The target is the MmcQ-like protein from Leuconostoc.

Target sequence: MVNQTVTKRIKHFQDFGNSLAHAKAYFRDDWKIIYFDLSGKMFGLLSPTASETSIITLKGDPESNVALREIYSDITAGYYANKKHWNTIKLSTSELSDQEIEKMITHSYKLVYENLPLYVRKAFAASD

Starting nanobody sequence: EVQLVESGGGLVQAGGSLRLSCVASGINASIKHMAWYRQPPGNERDWVATIYGSSGYYADSVKGRFTVSRDNAKNTLYLQMNSLEPEDTATYYCWDIMRDIWGQGTLVTVSS

Backbone model:
Amino acid sequence: MVNQTVTKRIKHFQDFGNSLAHAKAYFRDDWKIIYFDLSGKMFGLLSPTASETSIITLKGDPESNVALREIYSDITAGYYANKKHWNTIKLSTSELSDQEIEKMITHSYKLVYENLPLYVRKAFAASD
Amino acid sequence: EVQLVESGGGLVQAGGSLRLSCVASGINASIKHMAWYRQPPGNERDWVATIYGSSGYYADSVKGRFTVSRDNAKNTLYLQMNSLEPEDTATYYCWDIMRDIWGQGTLVTVSS
Repeated sequence: MVNQTVTKRIKHFQDFGNSLAHAKAYFRDDWKIIYFDLSGKMFGLLSPTASETSIITLKGDPESNVALREIYSDITAGYYANKKHWNTIKLSTSELSDQEIEKMITHSYKLVYENLPLYVRKAFAASD
Repeated sequence: EVQLVESGGGLVQAGGSLRLSCVASGINASIKHMAWYRQPPGNERDWVATIYGSSGYYADSVKGRFTVSRDNAKNTLYLQMNSLEPEDTATYYCWDIMRDIWGQGTLVTVSS
């Protein structure tokens, strides 16, 4: 039961991440993780296989990240990244819906997008 | 401020088709990066499809049956729904991803 839910979420969130403009979500063999990539910058990390320890790690605002960890027991500080800017979400969570996680993926994407060099952001807007 | 209004919902029999519209209005109402979500009765909103440029992306449950598209001249987002199933019954919402605004929704009911 838990592994089936997590298996579906891994594919679903990878597909969702791939649907964001100019983004790709792909397995990085060197990191052994699904990497959410925007113009060479990370906006998320997603476990590639289903288990009780499967996670998604996303960028957020430091104050919001702290508040989320206080509200949700399934959210902890990010392992591989600056703990202030990154939260890790347990994929087996029943506390958060898929929509709530998708909003967090999108917010992470927006934070990274807003920090891209201006010429990159202008090129993206022009191709849009 | 941009406002989104969905339309085209209604009652349809299983196997049927329906086309939803989402019209963006207001100052600077051009649409770029849009998604469709749906909320089945008593459930959470589920991602259905995203469009950016001419490329559509779909949740597994609707792949091959639904097509997202847009008409930039009309500031209108579309969702073509074919081979409808009772499980597609939901209120359908459009979402402007970058502006973070939602429409009010349009109800689709698929009867067996």

Nobody has measured binding here; every structure and effect we discuss is a computed prediction.

## Step 1: H33→Q

We begin in the binder's CDR1, where H33 rests against target L20, A21 and Y109 and hydrogen-bonds to the A21 backbone. If the binder takes on H33→Q, its engagement will likely be enhanced. Glutamine gives up L20 but keeps the backbone bond and adds one to Y109, which probably explains the gain. This variant becomes the parent, the design we edit next.

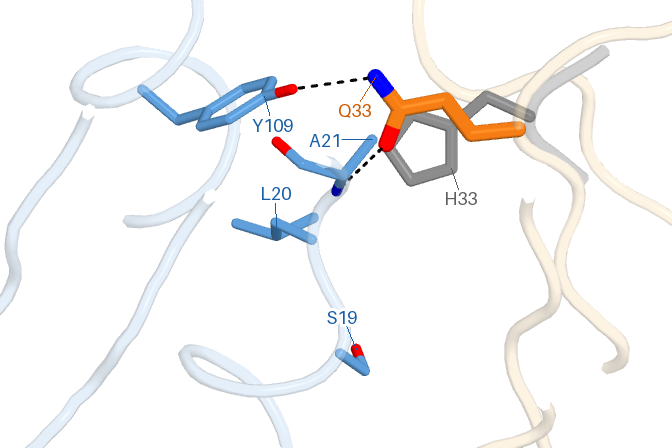
H33→Q, with the old side chain gray, the new one orange, and target S19, L20, A21 and Y109 blue. Dashes in these pictures mark polar contacts in a single prediction; the discussion ignores those that don't recur across predictions.

## Step 2: Y57→H

Here we examine Y57→H in CDR2, where tyrosine touches target N18 and S19. Predicted binding improves. The smaller histidine touches only S19, so the contacts offer no clear explanation. We carry H57 forward with Q33.

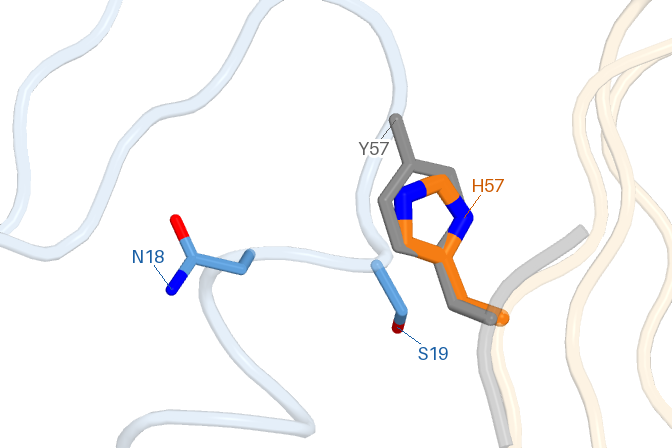
Y57→H beside target N18 and S19.

## Step 3: I31→L + Q33→H + H57→Y

This step reverts Q33, on target A21 and Y109, and H57, on target S19, and edits I31, which has no steady partner. The predicted verdict is strongly detrimental. L31 finds no partner either, and H33 lacks the Y109 bond. Undoing two gains plausibly hurts, though we cannot separate the edits.

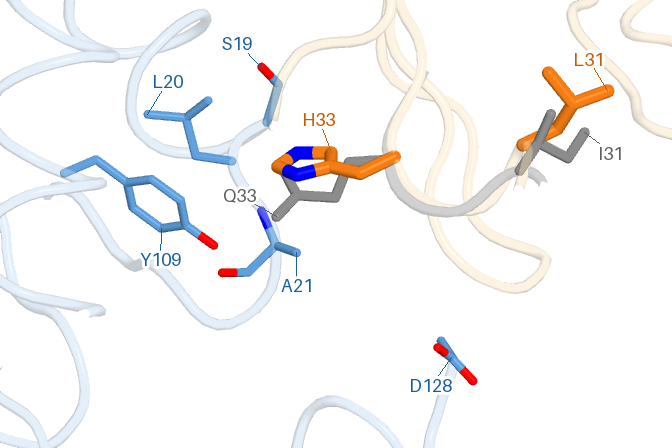
Q33→H and I31→L near target L20, A21 and Y109.

## Step 4: Y52→E

In the parent's CDR2, Y52 lies against target L20 and A21. With glutamate there, engagement will likely be greatly impaired. E52 reaches only A21, suggesting a cost to losing hydrophobic cover over L20.

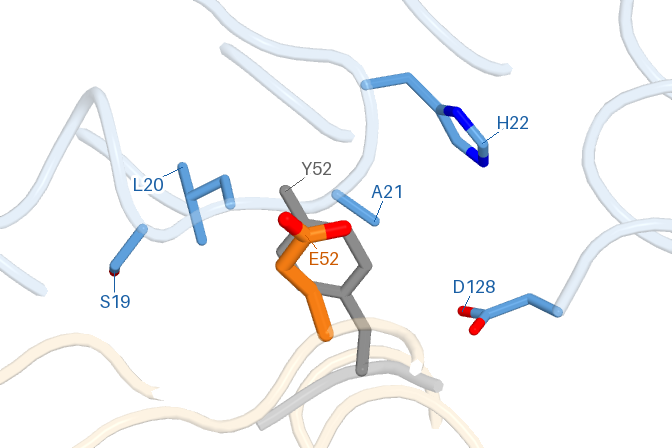
Y52→E beside target L20, A21 and H22.

## Step 5: W95→H

Now we examine W95→H in CDR3, where tryptophan leans on target T106. Predicted binding falls sharply. The variant cannot be placed reliably on the target; perhaps histidine offers this helix too little nonpolar surface.

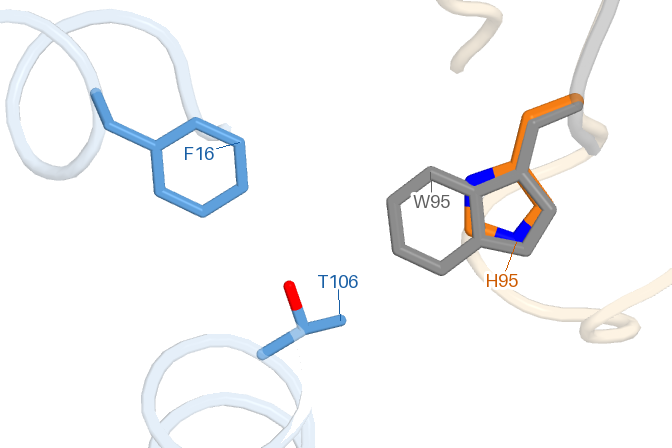
W95→H laid onto the parent's pose, near target F16 and T106.

## Step 6: K32→L + Y52→S + D100→N

Binder K32 touches target D128, Y52 covers target L20 and A21, and D100 grazes target K103 and K110. The computed verdict on replacing all three is heavily unfavorable. The binder docks differently, with L32 on target K103, S52 hydrogen-bonded to target Y72, and N100 on target D61. No single edit can take the blame.

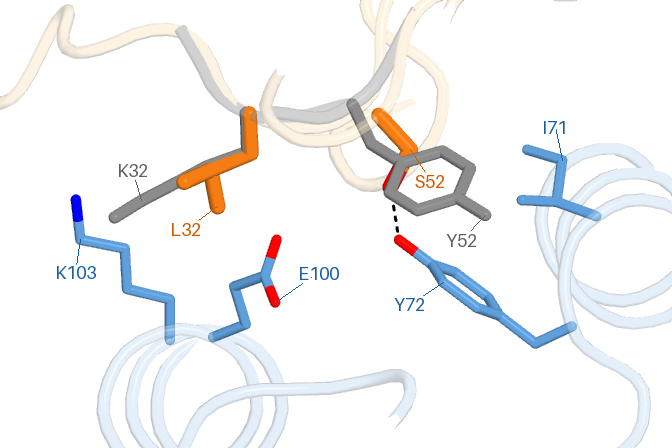
Y52→S and K32→L near target Y72 and K103, with the parent laid onto the new pose.

## Step 7: Q33→H + H57→Y + M98→Y

We again revert Q33 and H57, the partners of target A21, Y109 and S19. We also edit M98, which lies along target Y109, K110 and Y113. With these edits, engagement will likely be much weaker. No dependable pose emerges, and the reversions obscure what Y98 does alone.

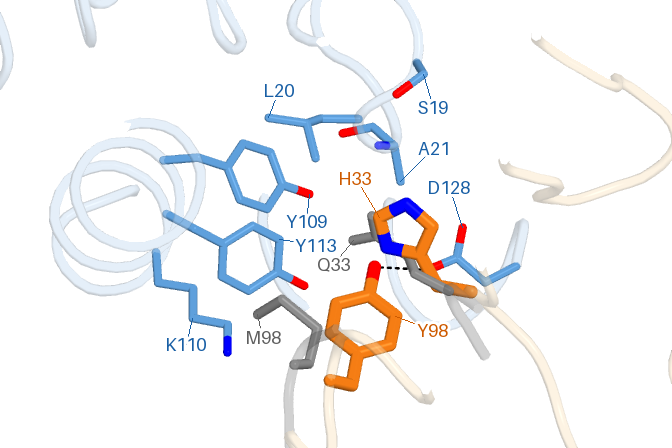
M98→Y and Q33→H near target A21, Y109, K110 and Y113.

## Step 8: Q33→Y

Consider Q33→Y, replacing the glutamine that hydrogen-bonds to target Y109 and the A21 backbone. Modelled binding is greatly diminished. The placement is uncertain, but tyrosine may be too bulky for a spot that accommodates glutamine or histidine.

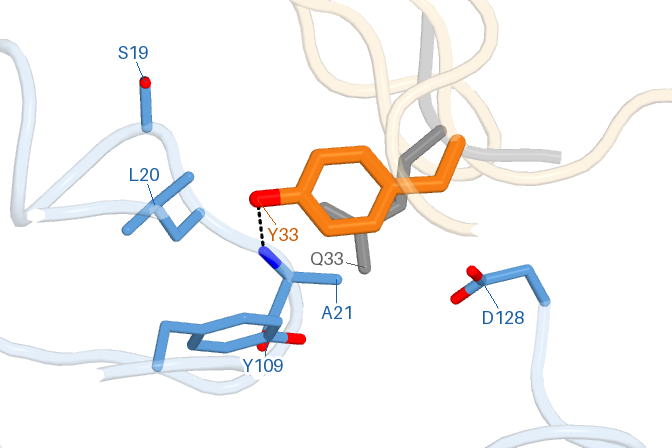
Q33→Y beside target L20, A21 and Y109.

## Step 9: Y52→L

We return to binder Y52, on target L20 and A21, with leucine. The predicted verdict is severely detrimental. We get no trustworthy complex, which suggests that hydrophobicity alone cannot replace the ring's reach and shape in this parent.

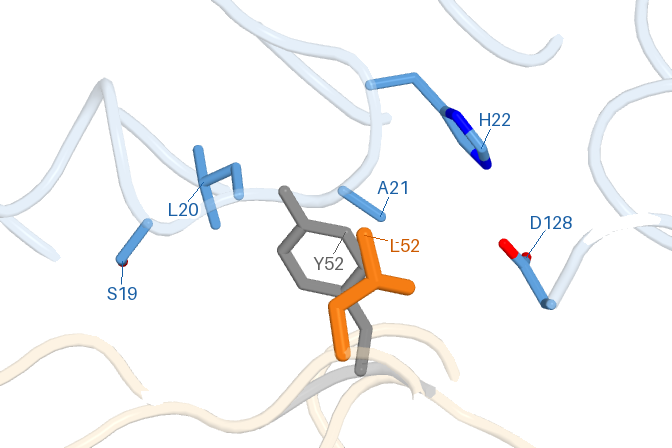
Y52→L beside target L20, A21 and H22.

## Step 10: D100→A

D100 in CDR3 only brushes target K103 and K110. If it becomes alanine, engagement will likely suffer badly. The binder finds no settled position. A negative charge near two lysines may matter even with little direct contact.

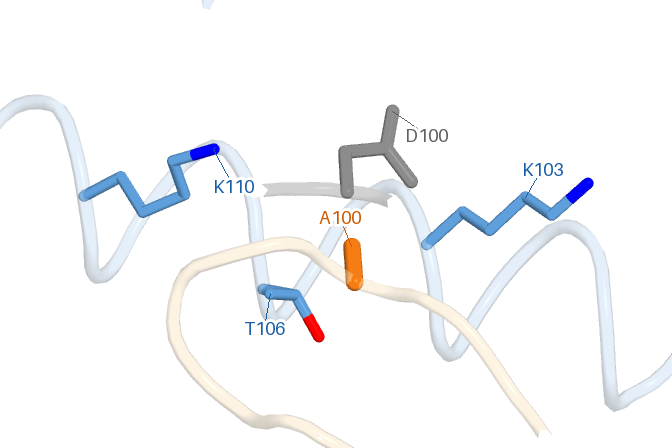
D100→A near target K103, T106 and K110.

## Step 11: Y52→E + S55→K + I97→W

Here we examine three edits together. Binder Y52 covers target L20 and A21, S55 has no steady partner, and I97 touches target L20 while its backbone bonds to target K110. Predicted binding is enhanced, and all three edits enter the parent.

W97 spreads across target L20, A21, T106 and Y109. E52 touches A21 and hydrogen-bonds to the target's H22 backbone, while K55 makes no lasting contact. Elsewhere, binder D60 settles against target K11, and binder Q33 loses its A21 contact and both hydrogen bonds.

Remember that Y52→E alone fares much worse. Tryptophan may supply the cover over L20 that glutamate gives up, although neither W97 nor K55 is tested alone.

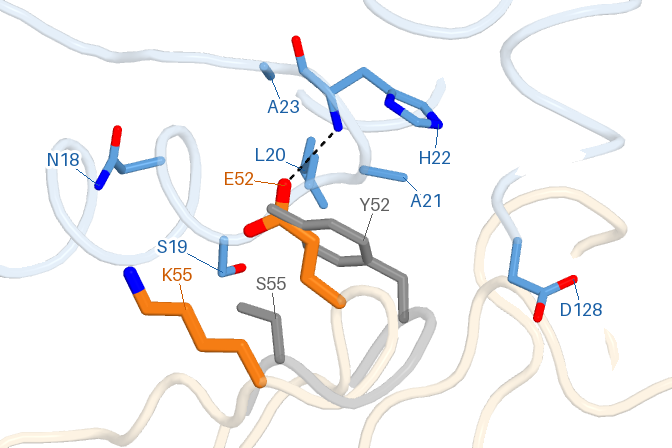
Y52→E and S55→K near target L20, A21 and H22.

## Step 12: T50→G

T50 in CDR2 touches target S19 and hydrogen-bonds to it. The computed verdict on glycine is strongly detrimental. No reliable pose remains, plausibly because glycine removes the bonding hydroxyl and loosens the backbone.

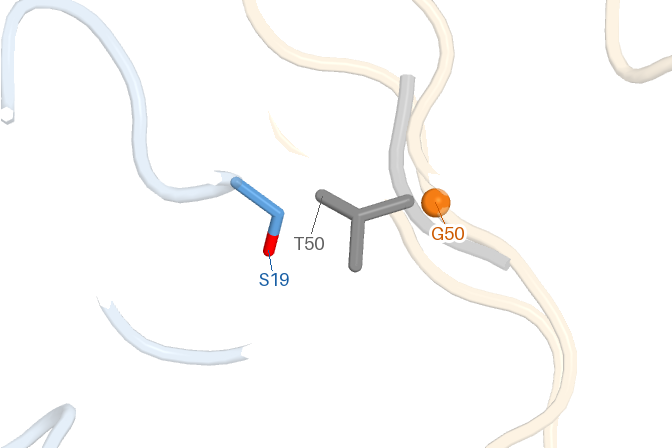
T50→G laid onto the parent's pose, beside target S19.

## Step 13: W97→Y

Binder W97 spans target L20, A21, T106 and Y109. If tyrosine takes its place, engagement will likely be preserved. Y97 keeps L20, T106 and Y109 and hydrogen-bonds to the A21 backbone. Binder M98 regains a backbone bond to target K110, while binder E52 stops packing against A21. Either aromatic seems to suit this patch, and the parent keeps W97.

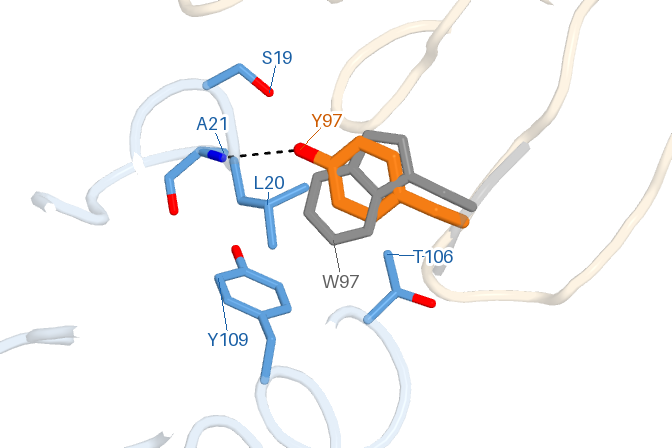
W97→Y among target L20, A21, T106 and Y109.

## Step 14: E52→P + M98→F + D100→G

Next we edit E52, on target A21 and H22; M98, along target Y109, K110 and Y113; and D100, now salt-bridged to target K103. Predicted binding drops steeply. Without a credible pose, we cannot tell whether lost charges, altered backbone flexibility or the rigid new ring is responsible.

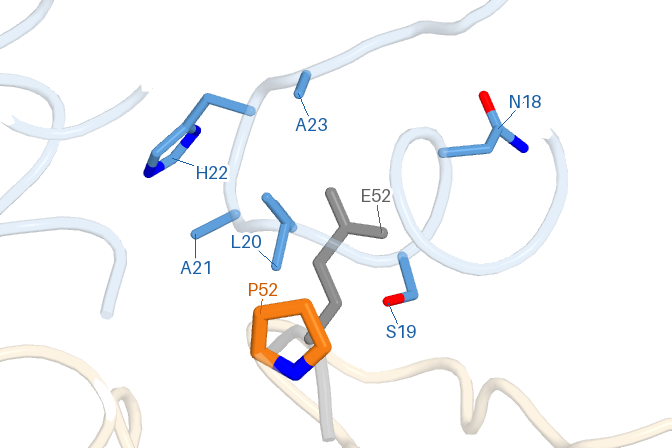
E52→P laid onto the parent's pose, near target A21 and H22.

## Step 15: K32→N

K32 in CDR1 skims target A125 and D128. The predicted verdict on asparagine is inconsequential. N32 rests on D128, and binder D60 loses its packing against target K11. Position 32 appears peripheral, and the parent stays.

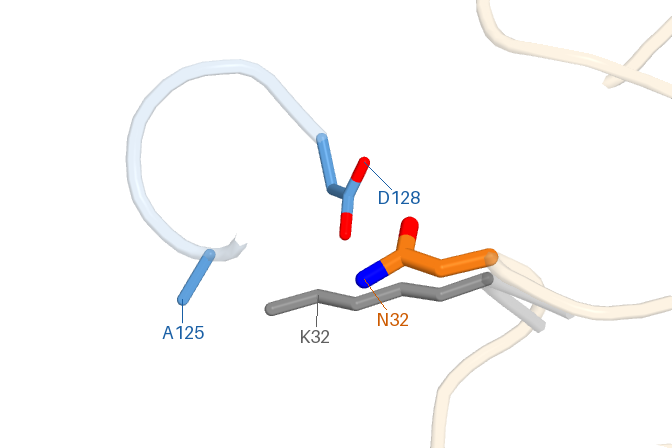
K32→N beside target A125 and D128.

## Step 16: W95→E

Binder W95 now lies against target K103 and T106. If it becomes glutamate, engagement will likely be severely impaired. The binder shifts to another pose, where E95 forms a salt bridge with target K41. As with histidine, losing the broad ring probably undermines the original fit.

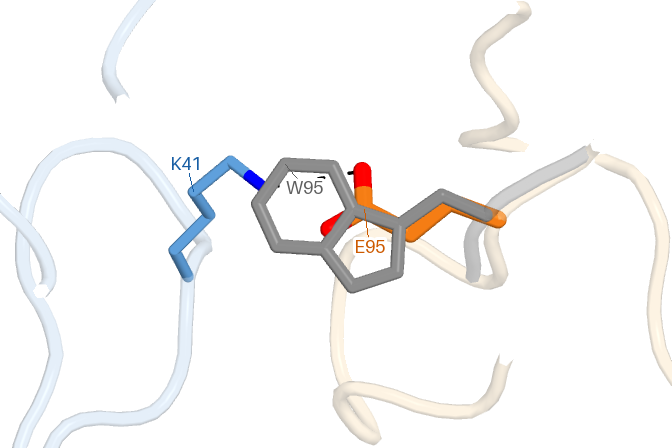
W95→E near target K41, with the parent laid onto the new pose.

## Step 17: K32→V + W95→Y + D100→Y

Here we replace K32, at the edge of target A125 and D128; W95, on target K103 and T106; and D100, paired with that same K103. Modelled binding is greatly diminished, with no convincing placement. That fits the single edits at positions 95 and 100, though each edit's share is unknown.

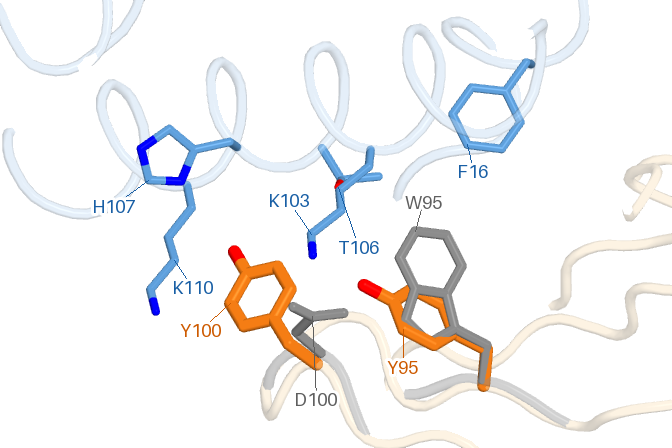
W95→Y and D100→Y laid onto the parent's pose, near target K103, T106 and K110.

## Step 18: T50→R

Arginine replaces binder T50, the hydrogen-bond partner of target S19. The predicted verdict is highly detrimental. The complex is left poorly defined. Since glycine also fares badly, this site probably calls for a small polar side chain.

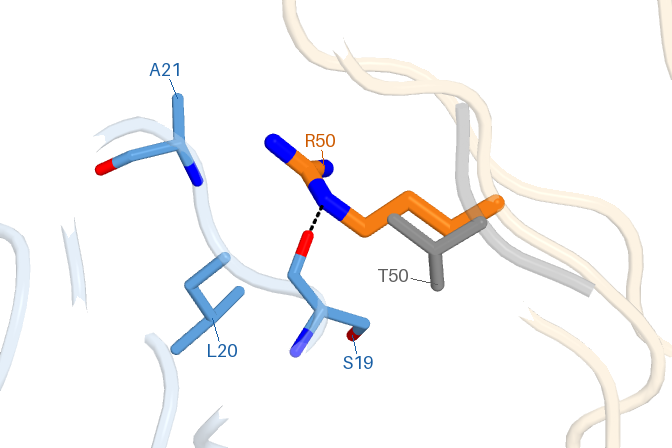
T50→R beside target S19, L20 and A21.

## The resulting design

The best design overall comes from step 11 and carries H33→Q + Y52→E + S55→K + Y57→H + I97→W. It is predicted to bind far better than the start, with a confidently modelled interface.

Final sequence: EVQLVESGGGLVQAGGSLRLSCVASGINASIKQMAWYRQPPGNERDWVATIEGSKGHYADSVKGRFTVSRDNAKNTLYLQMNSLEPEDTATYYCWDWMRDIWGQGTLVTVSS

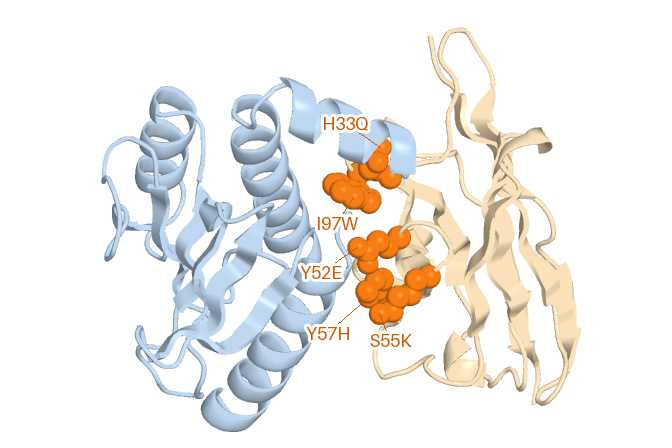
The final complex, with the target pale blue, the binder pale orange, and side chains that differ from the start as orange spheres.

So what does this target want? In CDR3, the predictions favor tryptophan at 95 against target K103 and T106, and a large aromatic at 97 across target L20, A21, T106 and Y109. They also favor an acidic residue at 100 facing target K103. Binder M98 lines target Y109, K110 and Y113, but is never edited alone.

In CDR2, they favor threonine at 50 and histidine over tyrosine at 57, both against target S19. Position 52 depends on context, with glutamate favored only in the company of K55 and W97. In CDR1, glutamine at 33 helps early, although its hydrogen bonds later disappear.

The unedited framework completes the interface: binder W47 sits on target H12, D15 and F16, binder D60 pairs with target K11, and binder Y37, E44 and R45 meet the target's S97, Q99 and E102 patch.

The predictions argue against smaller polar residues at 95, removing the charge at 100, stripping or greatly enlarging the side chain at 50, placing tyrosine at 33, and giving up the ring at 52 without added cover for target L20.